Student: Which surface of the target does this antibody Fv cover? The target is an SSI family serine proteinase inhibitor from Planosporangium.

Target sequence: MTAPSAATLSAARTTLLLTAARGEDGDRVDRTAVLTCAPAGGTHPAASQACGELSSVAGEVAALSEGSGSCILMYDPVTVTLRGWWQGEEKYFRATYSNSCVLHRQTHAVFDF

Starting design: VH: QVQLQESGPGLVAPSQSLSITCTVSGFSLTSYSVNWVRQPPGKGLEWLGMIQKSGSISYNSALKSRLSISKDNSKSQVFLKMNSLHTDDTARYYCARNDMDAIDYWGQGTTLTVSS VL: DIVLTQSPASLSASVGETVTITCRASGNVAGLVAWYQQKQGKSPQLLVYYANVLEDGVPSRFSGSGSGTQYSLKINSLQPDDFGSYYCQHSLKGLGTFGGGTKLEIK

A model of the two together, with the target as the first chain:
């Protein structure tokens, strides 16, 4: 049976798989979280905050404002991905940050799991 | 009203080739990827391959030398071809829509019997 | 190639019991795991994706969990309608490999 109003219901939902991997290649994933929004949930430990931060930029992680604070200039890279649905639209994001401090400053709670 | 329907030859002799057509409705092949999956009688599911919305294809590595997947977006059709058939290829063959890294809609499947 | 090993291959349980089916991957699949139910004579149906997200319409007595190489499907308070076969699948790198399946028979 097809979903006769799936666009109405699914357009409001957000379900994302988030990953973090040590290194530049993204092959050694060592942290994952599921994030749902409206309502906030999943396995993400700060789901409400992460949903709010993503909502402020319409789900575009690259548009998040850099946070305050200093990071030591140490190259210990971390590669993150975000994939799934943002309010019914397919999203994919991948980026490598020079270290975990820079990751946190750039992405706040979104990849803090 | 998402639907996928497989159409194939039913019975084929060994060493011949299989061609199955999957006709889809209720969605566009430019928006969703499609898997091919088979199930021998009384056995489990075996993934054969996927053609992505972009047209990129991945195959089950054990069968890759015998498989070809293609599609025609304008006709809403996905095609599976398998060469050099064996009796072990007897199975129910499914096409199935991929969404968000999982299969959300399955066809009813079509049975292929490989017999002399 | 990553191989998925499901256990047990079959099990019987009574209505009202809780069962757990496991799926072990030979390498890290990063939470890209789905679970399917197949009733006799029917096409499979999606239960869980991203290891722990229930598909719409799936009863909350189903739950998925796991990370890395170890994943599980748990069915609380078994109902007669839960009879059938269950499969895990990983979707890492555009693949779609299935586990060997688990046949669940209700006593």
């Amino acid at each position: 049976m097809t979903a006769p109003s799936a666009a109405t219901l699914s357009a409001a939902r957000t379900t994302l798989l988030l990953t973090a991997a040590r290194g530049e290649d993204g092959d050694r994933v060592d942290r994952t979280a599921v994030l749902t929004c409206a309502p906030a949930g999943g396995t993400h430990p700060a789901a409400s905050q992460a949903c709010g931060e993503l909502s402020s930029v319409a789900g575009e992680v690259a548009a998040l404002s850099e946070g305050s604070g200093s990071c030591i200039l140490m190259y210990d890279p971390v590669t993150v991905t975000l994939r799934g649905w943002w309010q019914g639209e397919e999203k994919y994001f991948r980026a490598t940050y020079s270290n975990s401090c820079v990751l946190h400053r750039q992405t706040h709670a979104v990849f803090d799991f | 009203q998402v639907q996928l329907q497989e159409s194939g030859p039913g019975l084929v002799a060994p060493s011949q080739s299989l061609s199955i057509t999957c006709t889809v409705s209720g969605f566009s092949l430019t928006s969703y990827s499609v898997n091919w999956v088979r199930q021998p009688p009384g056995k489990g599911l075996e993934w054969l391959g996927m053609i992505q919305k972009s047209g990129s294809i991945s195959y089950n590595s054990a069968l890759k030398s015998r498989l070809s997947i293609s599609k025609d977006n304008s006709k809403s059709q996905v095609f599976l071809k398998m060469n050099s058939l064996h009796t072990d290829d007897t199975a129910r063959y499914y096409c199935a829509r991929n969404d968000m890294d999982a299969i959300d809609y399955w066809g009813q499947g079509t049975t292929l019997t490989v017999s002399s | 190639d990553i191989v998925l090993t499901q256990s047990p291959a079959s099990l019987s349980a009574s209505v009202g019991e809780t069962v757990t089916i496991t799926c072990r991957a030979s390498g890290n699949v990063a939470g890209l795991v789905a679970w399917y139910q197949q009733k006799q004579g029917k096409s499979p149906q999606l239960l869980v994706y991203y290891a722990n997200v229930l598909e719409d319409g799936v009863p909350s007595r189903f739950s998925g969990s796991g990370s890395g190489t170890q994943y599980s499907l748990k069915i609380n308070s078994l109902q007669p309608d839960d009879f059938g076969s269950y499969y895990c699948q990983h979707s890492l790198k555009g693949l779609g490999t299935f586990g060997g399946g688990t046949k669940l028979e209700i006593k």

Tutor: It covers the side of several strands, including target T15, L17, V34, R83 and E90, and loop residues such as V29 and W85. Numbering runs sequentially along each chain, with HC for heavy and LC for light. All structures and binding effects here are computed, not measured.

Student: The first step is LC Y50S, in CDR-L2, where the tyrosine rests against target L17. What happens to binding?

Tutor: Predicted binding falls sharply, and the variant has no reliable pose. Serine probably leaves bare a hydrophobic patch that the ring covers. The starting design remains the running best.

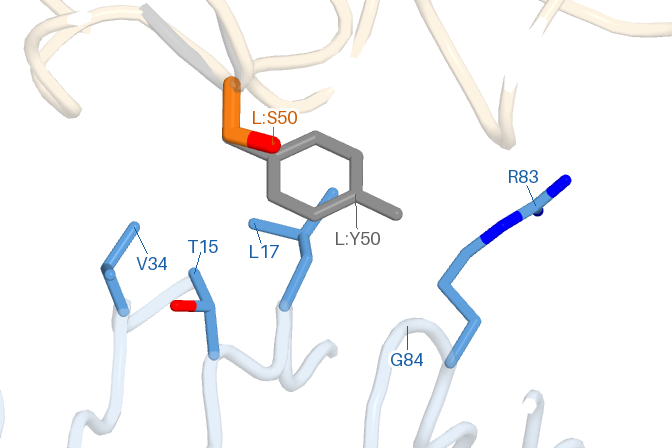
LC Y50S laid onto the earlier pose near target T15, L17 and V34, with the old side chain gray, the new one orange and target residues blue. Dashes in these pictures mark polar contacts in a single prediction; a bond that most other predictions lack is treated as absent in the text.

Student: HC D101 in CDR-H3 forms a salt bridge with target R83, while LC L32 in CDR-L1 touches L17 and R83. Is HC D101E with LC L32M stronger, weaker or unchanged?

Tutor: Much weaker in the prediction, again with no dependable pose. Both mutations preserve the general chemistry but alter reach, and this step cannot separate their effects.

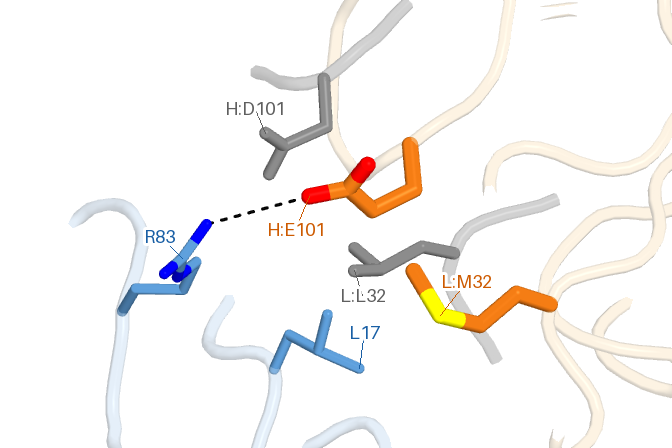
HC D101E and LC L32M with target L17 and R83.

Student: Does LC L32M alone, replacing that leucine against target L17 and R83, leave affinity intact?

Tutor: No, predicted affinity drops steeply and the pose is uncertain. The site seems to need leucine's branched shape, beyond mere hydrophobicity. This mutation could account for the previous loss, so HC D101E remains unjudged.

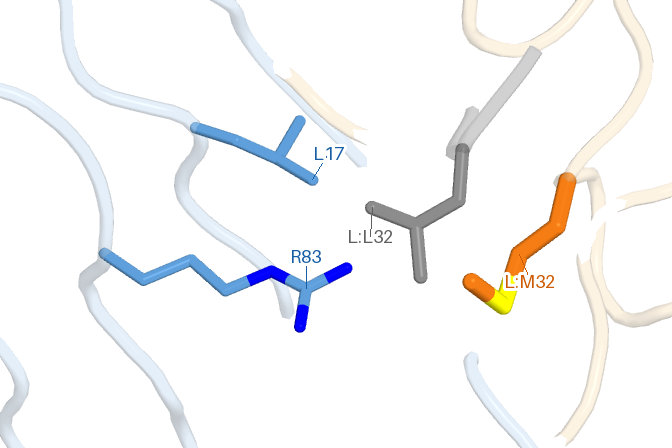
LC L32M with target L17 and R83.

Student: Next door, LC G31 only grazes target L17. Is LC G31M deleterious?

Tutor: No, it is predicted to be advantageous and enters the running best. Methionine reaches target T32, plausibly filling space that glycine leaves empty. Elsewhere, LC Y49 gains contact with target W85, and LC K93 forms a salt bridge with target D27.

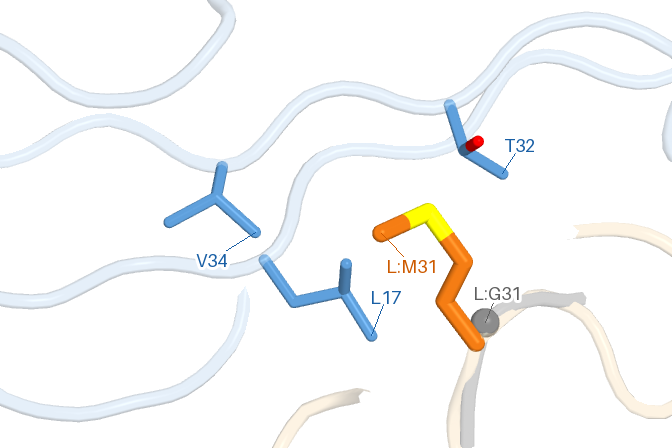
LC G31M with target L17, T32 and V34.

Student: Suppose we introduce HC S54D in CDR-H2, where serine makes no lasting target contact. How does binding respond?

Tutor: Predicted binding increases, and the mutation carries forward. The aspartate makes no lasting contact either, so the contacts do not explain the gain.

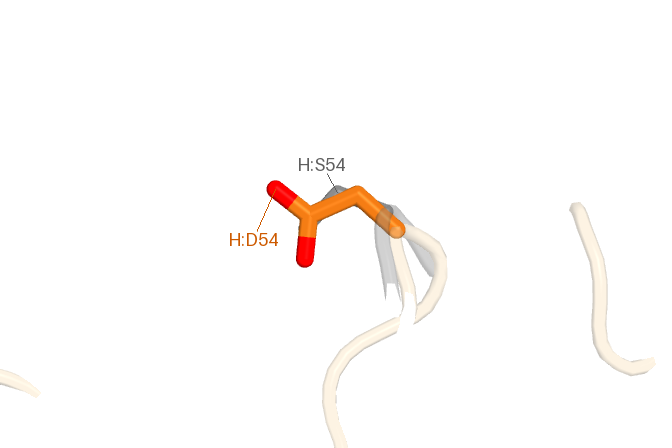
HC S54D, with no target residue close enough to draw.

Student: LC N52 in CDR-L2 brushes target V34 and T43, and LC L92 in CDR-L3 has no stable contact. Where would you sort LC N52L with LC L92Y?

Tutor: As a stronger predicted binder, so both join the running best. Leucine settles against target V34, a natural hydrophobic partner, as LC V53 loses that contact. Tyrosine hydrogen-bonds to the target D27 backbone. HC D101 also fits closer against target R83, and LC Y50 reaches target T15. Either mutation could supply the gain.

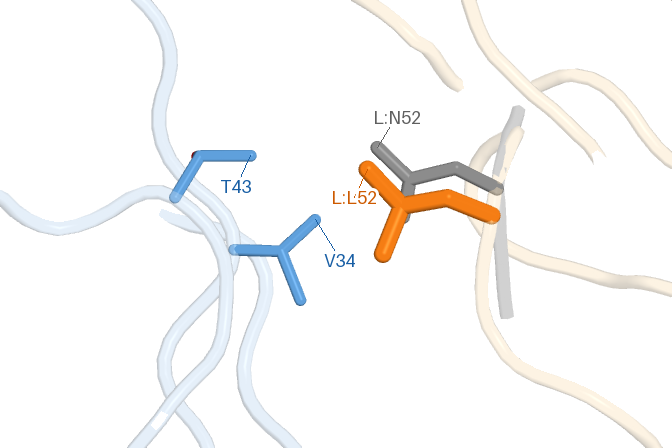
LC N52L with target V34 and T43.

Student: Does affinity survive HC A102F with LC Y92K? The CDR-H3 alanine has no regular target partner, and the tyrosine makes that bond to target D27.

Tutor: Yes, predicted affinity is about the same, and the running best stands. Phenylalanine finds no partner, lysine only skims target D27, and the new HC D101 and LC Y50 contacts fade. The backbone bond may matter little.

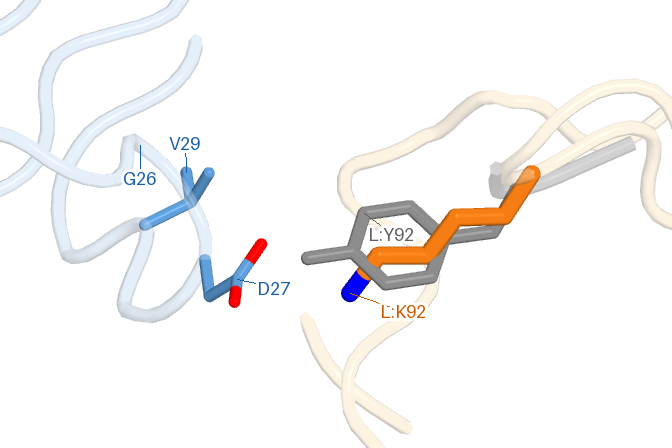
LC Y92K with target G26, D27 and V29.

Student: LC M31 lies against target T32. Is LC M31L harmful?

Tutor: No, it is neutral in the prediction, so methionine stays. Leucine touches both target T32 and L17, suggesting that either hydrophobic shape can fill this space.

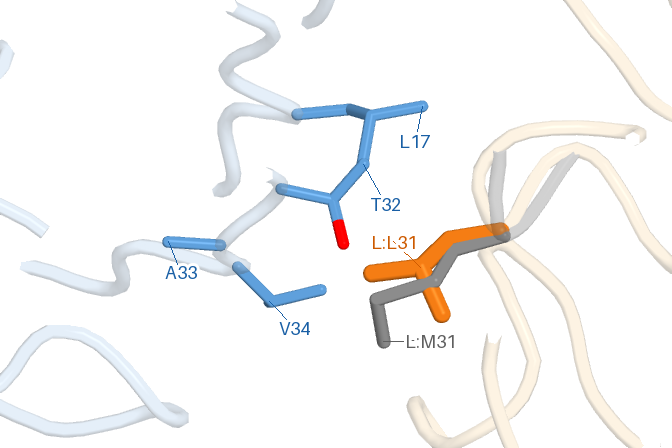
LC M31L with target L17, T32, A33 and V34.

Student: What happens with HC Q52L, at a CDR-H2 glutamine that has no persistent target contact?

Tutor: Predicted binding stays put, and glutamine is retained. Leucine does not engage the target either, which probably explains the indifference.

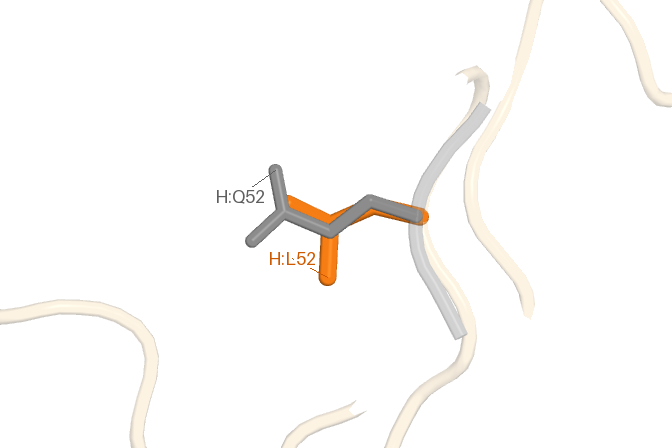
HC Q52L, with no target residue within drawing distance.

Student: LC Y49, a framework residue, now hydrogen-bonds to target R13 and leans on W85. Is LC Y49D stronger, weaker or no different?

Tutor: Weaker, as modelled. Aspartate holds neither contact, and LC Y50 loses touch with target G84, although LC M31 gains V34. An acid might seem suited to arginine, but this one is probably too short and cannot replace the ring against tryptophan.

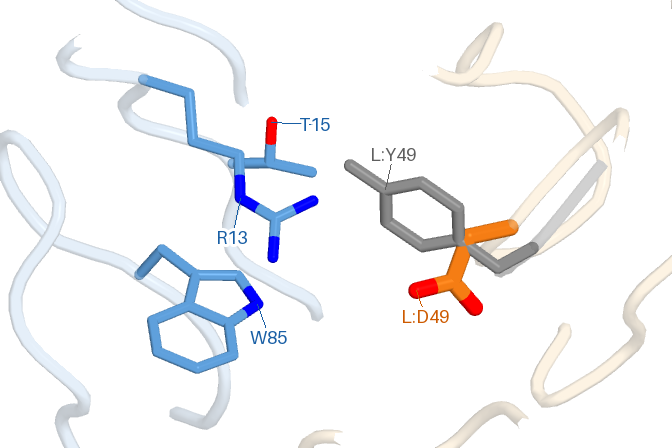
LC Y49D with target R13, T15 and W85.

Student: LC Y92F removes the hydroxyl from the tyrosine bonded to the target D27 backbone. Is affinity preserved?

Tutor: Yes, computed affinity is essentially intact. Phenylalanine makes only glancing contact with target D27, further suggesting that the bond is dispensable. The running best keeps tyrosine.

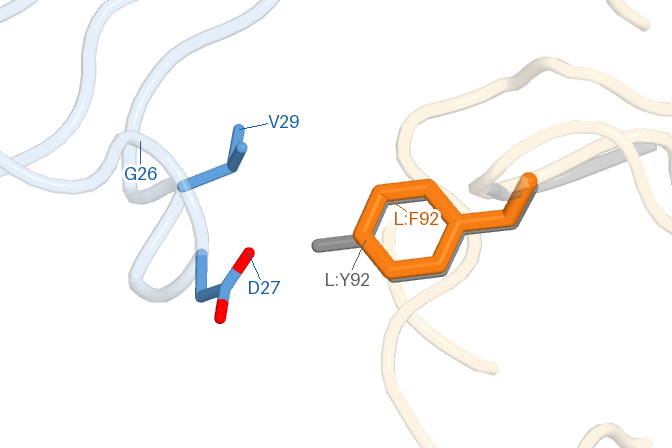
LC Y92F with target G26, D27 and V29.

Student: Is LC Y49N deleterious, replacing the tyrosine that contacts target R13 and W85?

Tutor: Yes, it is predicted to be. Asparagine loses target R13 and hardly reaches W85, while the neighbouring contacts shift as with aspartate. Since a neutral side chain also does worse, lost reach and aromatic surface are likelier causes than charge.

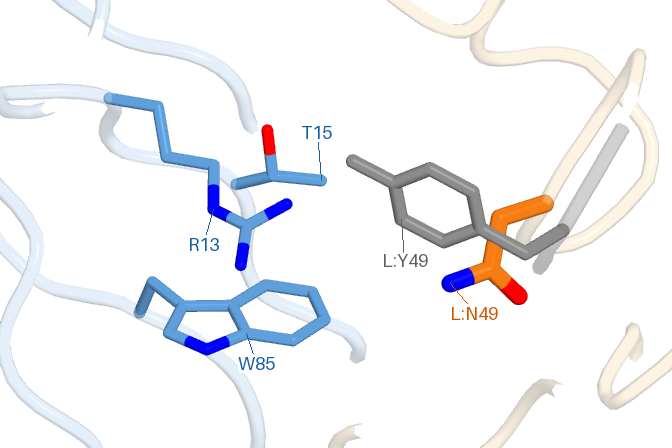
LC Y49N with target R13, T15 and W85.

Student: LC Y50 now spans target T15, L17, G84 and W85, and LC K93 pairs with target D27. What follows from LC Y50L with LC K93Y?

Tutor: Predicted binding decreases greatly, and the pose shifts. Leucine touches only target L17 and V34, while the new tyrosine trades the salt bridge for a bond to the D27 backbone. HC M100 leaves target R83 and E90 and gains T15. Losing the broad ring at LC position 50 is a plausible cause, given the serine result, but the two mutations are not separated.

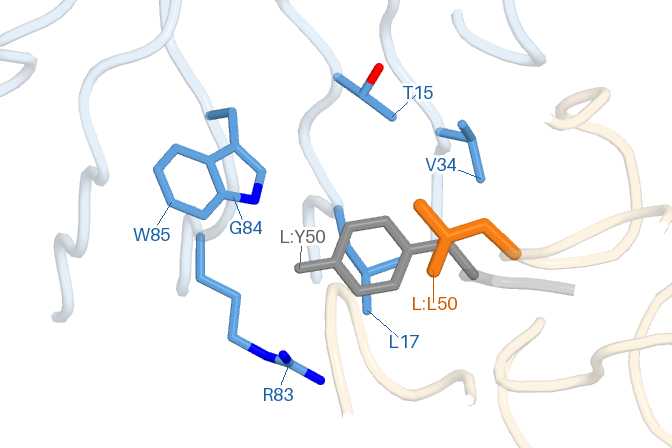
LC Y50L with target T15, L17, V34, G84 and W85.

Student: HC M100 in CDR-H3 nestles among target R83, G84, W85 and E90. Which bin does HC M100W fall into?

Tutor: Weaker predicted binding. Tryptophan keeps those partners and adds target Y92, but HC D101 fits less closely against target R83. The rigid ring may crowd a site that flexible methionine suits, so touching more residues need not help.

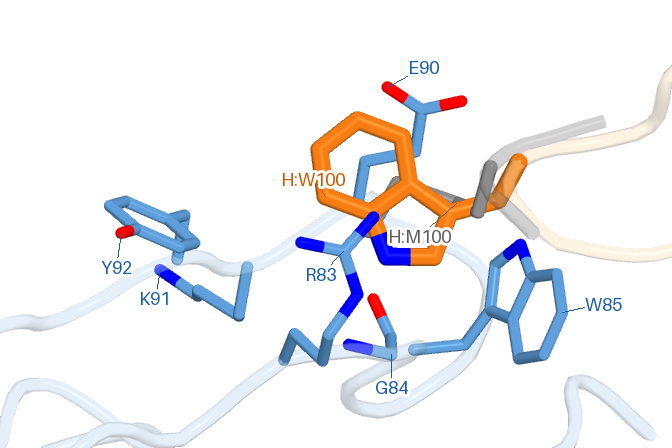
HC M100W with target R83, G84, W85, E90 and Y92.

Student: LC Y92 and LC K93 both engage target D27. Do LC Y92D and LC K93R together leave affinity intact?

Tutor: Yes, predicted affinity holds, though the partners change. Aspartate forms a salt bridge with target R83. Arginine lies against target Y92 and R83, bringing like charges together. LC L32 gains contact with R83 as HC D101 loses some. Gains and losses may cancel, and neither mutation is kept.

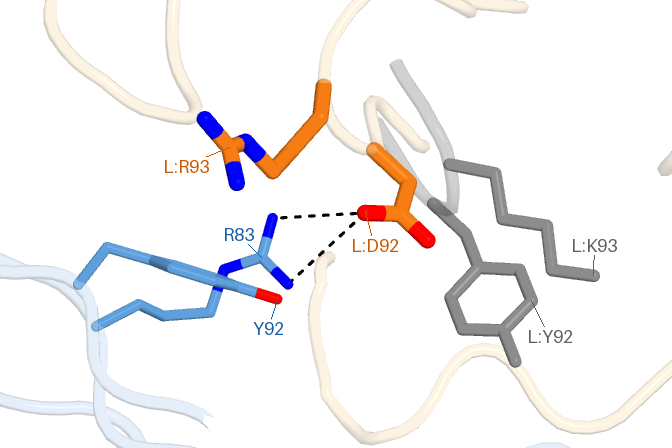
LC K93R and LC Y92D with target R83 and Y92, the old binder laid onto the new pose.

Student: LC L52 sits against target V34. Does LC L52W hurt?

Tutor: No, it is predicted to be neutral, and leucine stays. Tryptophan covers target V34 and T43, and LC M31 adds target L17 and V34. There seems to be room for bulk here, but no reward for it.

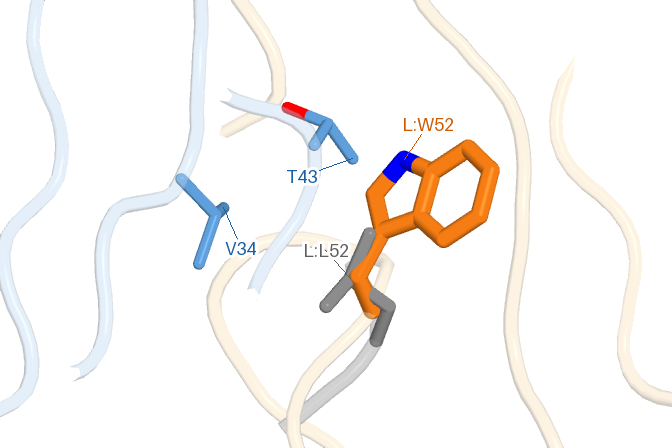
LC L52W with target V34 and T43.

Student: LC M31 touches target T32, and LC K93 bridges to target D27. What do LC M31K and LC K93N do together?

Tutor: Predicted binding decreases. The new lysine contacts target L17 and hydrogen-bonds to T32, but asparagine has no lasting partner, and HC D101 loosens against target R83. The cost could come from placing charge beside hydrophobic L17, losing the salt bridge, or both.

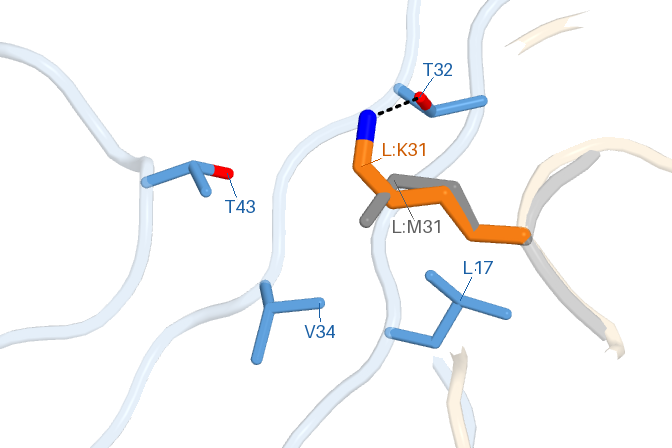
LC M31K with target L17, T32, V34 and T43.

Student: LC D56 in CDR-L2 has no sustained target contact. Is LC D56T stronger, weaker or unchanged?

Tutor: Unchanged in the prediction, so it is not adopted. Threonine makes no sustained contact either, consistent with a position outside the interface.

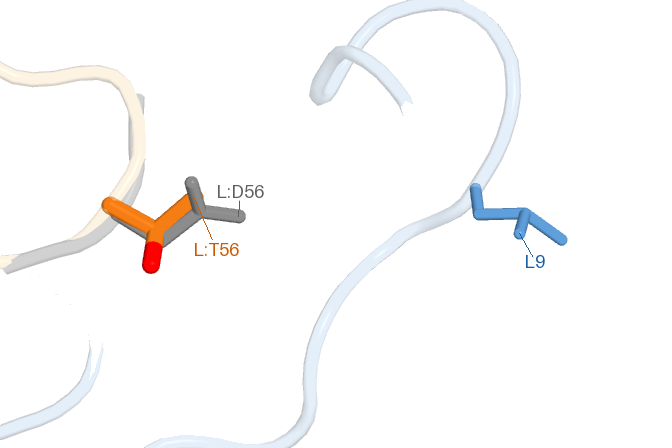
LC D56T with target L9.

Student: Which design is best overall?

Tutor: The one carrying HC S54D, LC G31M, LC N52L and LC L92Y. Its predicted binding is far better than the start's, and its modelled interface is confident.

Final design: VH: QVQLQESGPGLVAPSQSLSITCTVSGFSLTSYSVNWVRQPPGKGLEWLGMIQKDGSISYNSALKSRLSISKDNSKSQVFLKMNSLHTDDTARYYCARNDMDAIDYWGQGTTLTVSS VL: DIVLTQSPASLSASVGETVTITCRASGNVAMLVAWYQQKQGKSPQLLVYYALVLEDGVPSRFSGSGSGTQYSLKINSLQPDDFGSYYCQHSYKGLGTFGGGTKLEIK

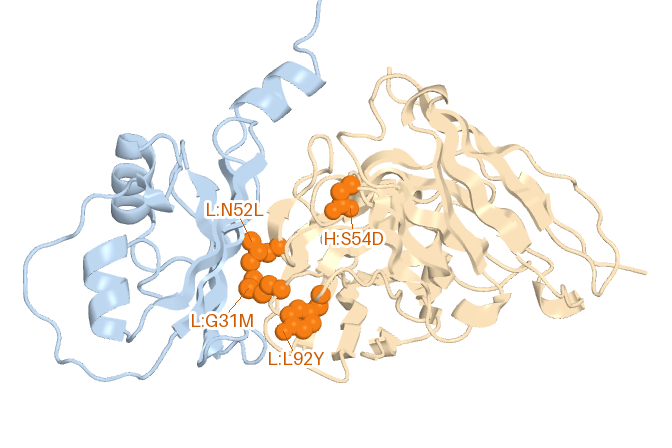
The whole final complex, with the target pale blue, the binder pale orange and side chains that differ from the start as orange spheres.

Student: So what does this target want from a binder?

Tutor: The predictions favor well-fitted hydrophobic and aromatic side chains across its strands and around W85. That means tyrosine at LC 50 over target T15, L17, G84 and W85, tyrosine at LC 49 reaching R13 and W85, and leucine at LC 32 against L17. HC 100 does better with methionine than tryptophan. Methionine or leucine suits LC 31 beside target T32, and leucine or tryptophan suits LC 52 over V34.

Salt bridges surround this core: HC K53 with target E90, HC D99 with R13, HC D101 with R83, and LC K93 with D27. None is tested in isolation. Aspartate at HC 54 is favored without a visible reason, while LC 92 seems tolerant.

The predictions argue against small polar replacements for LC Y49 or Y50, methionine at LC 32, and tryptophan's bulk at HC 100. Extra contacts or a new hydrogen bond alone do not guarantee stronger predicted binding.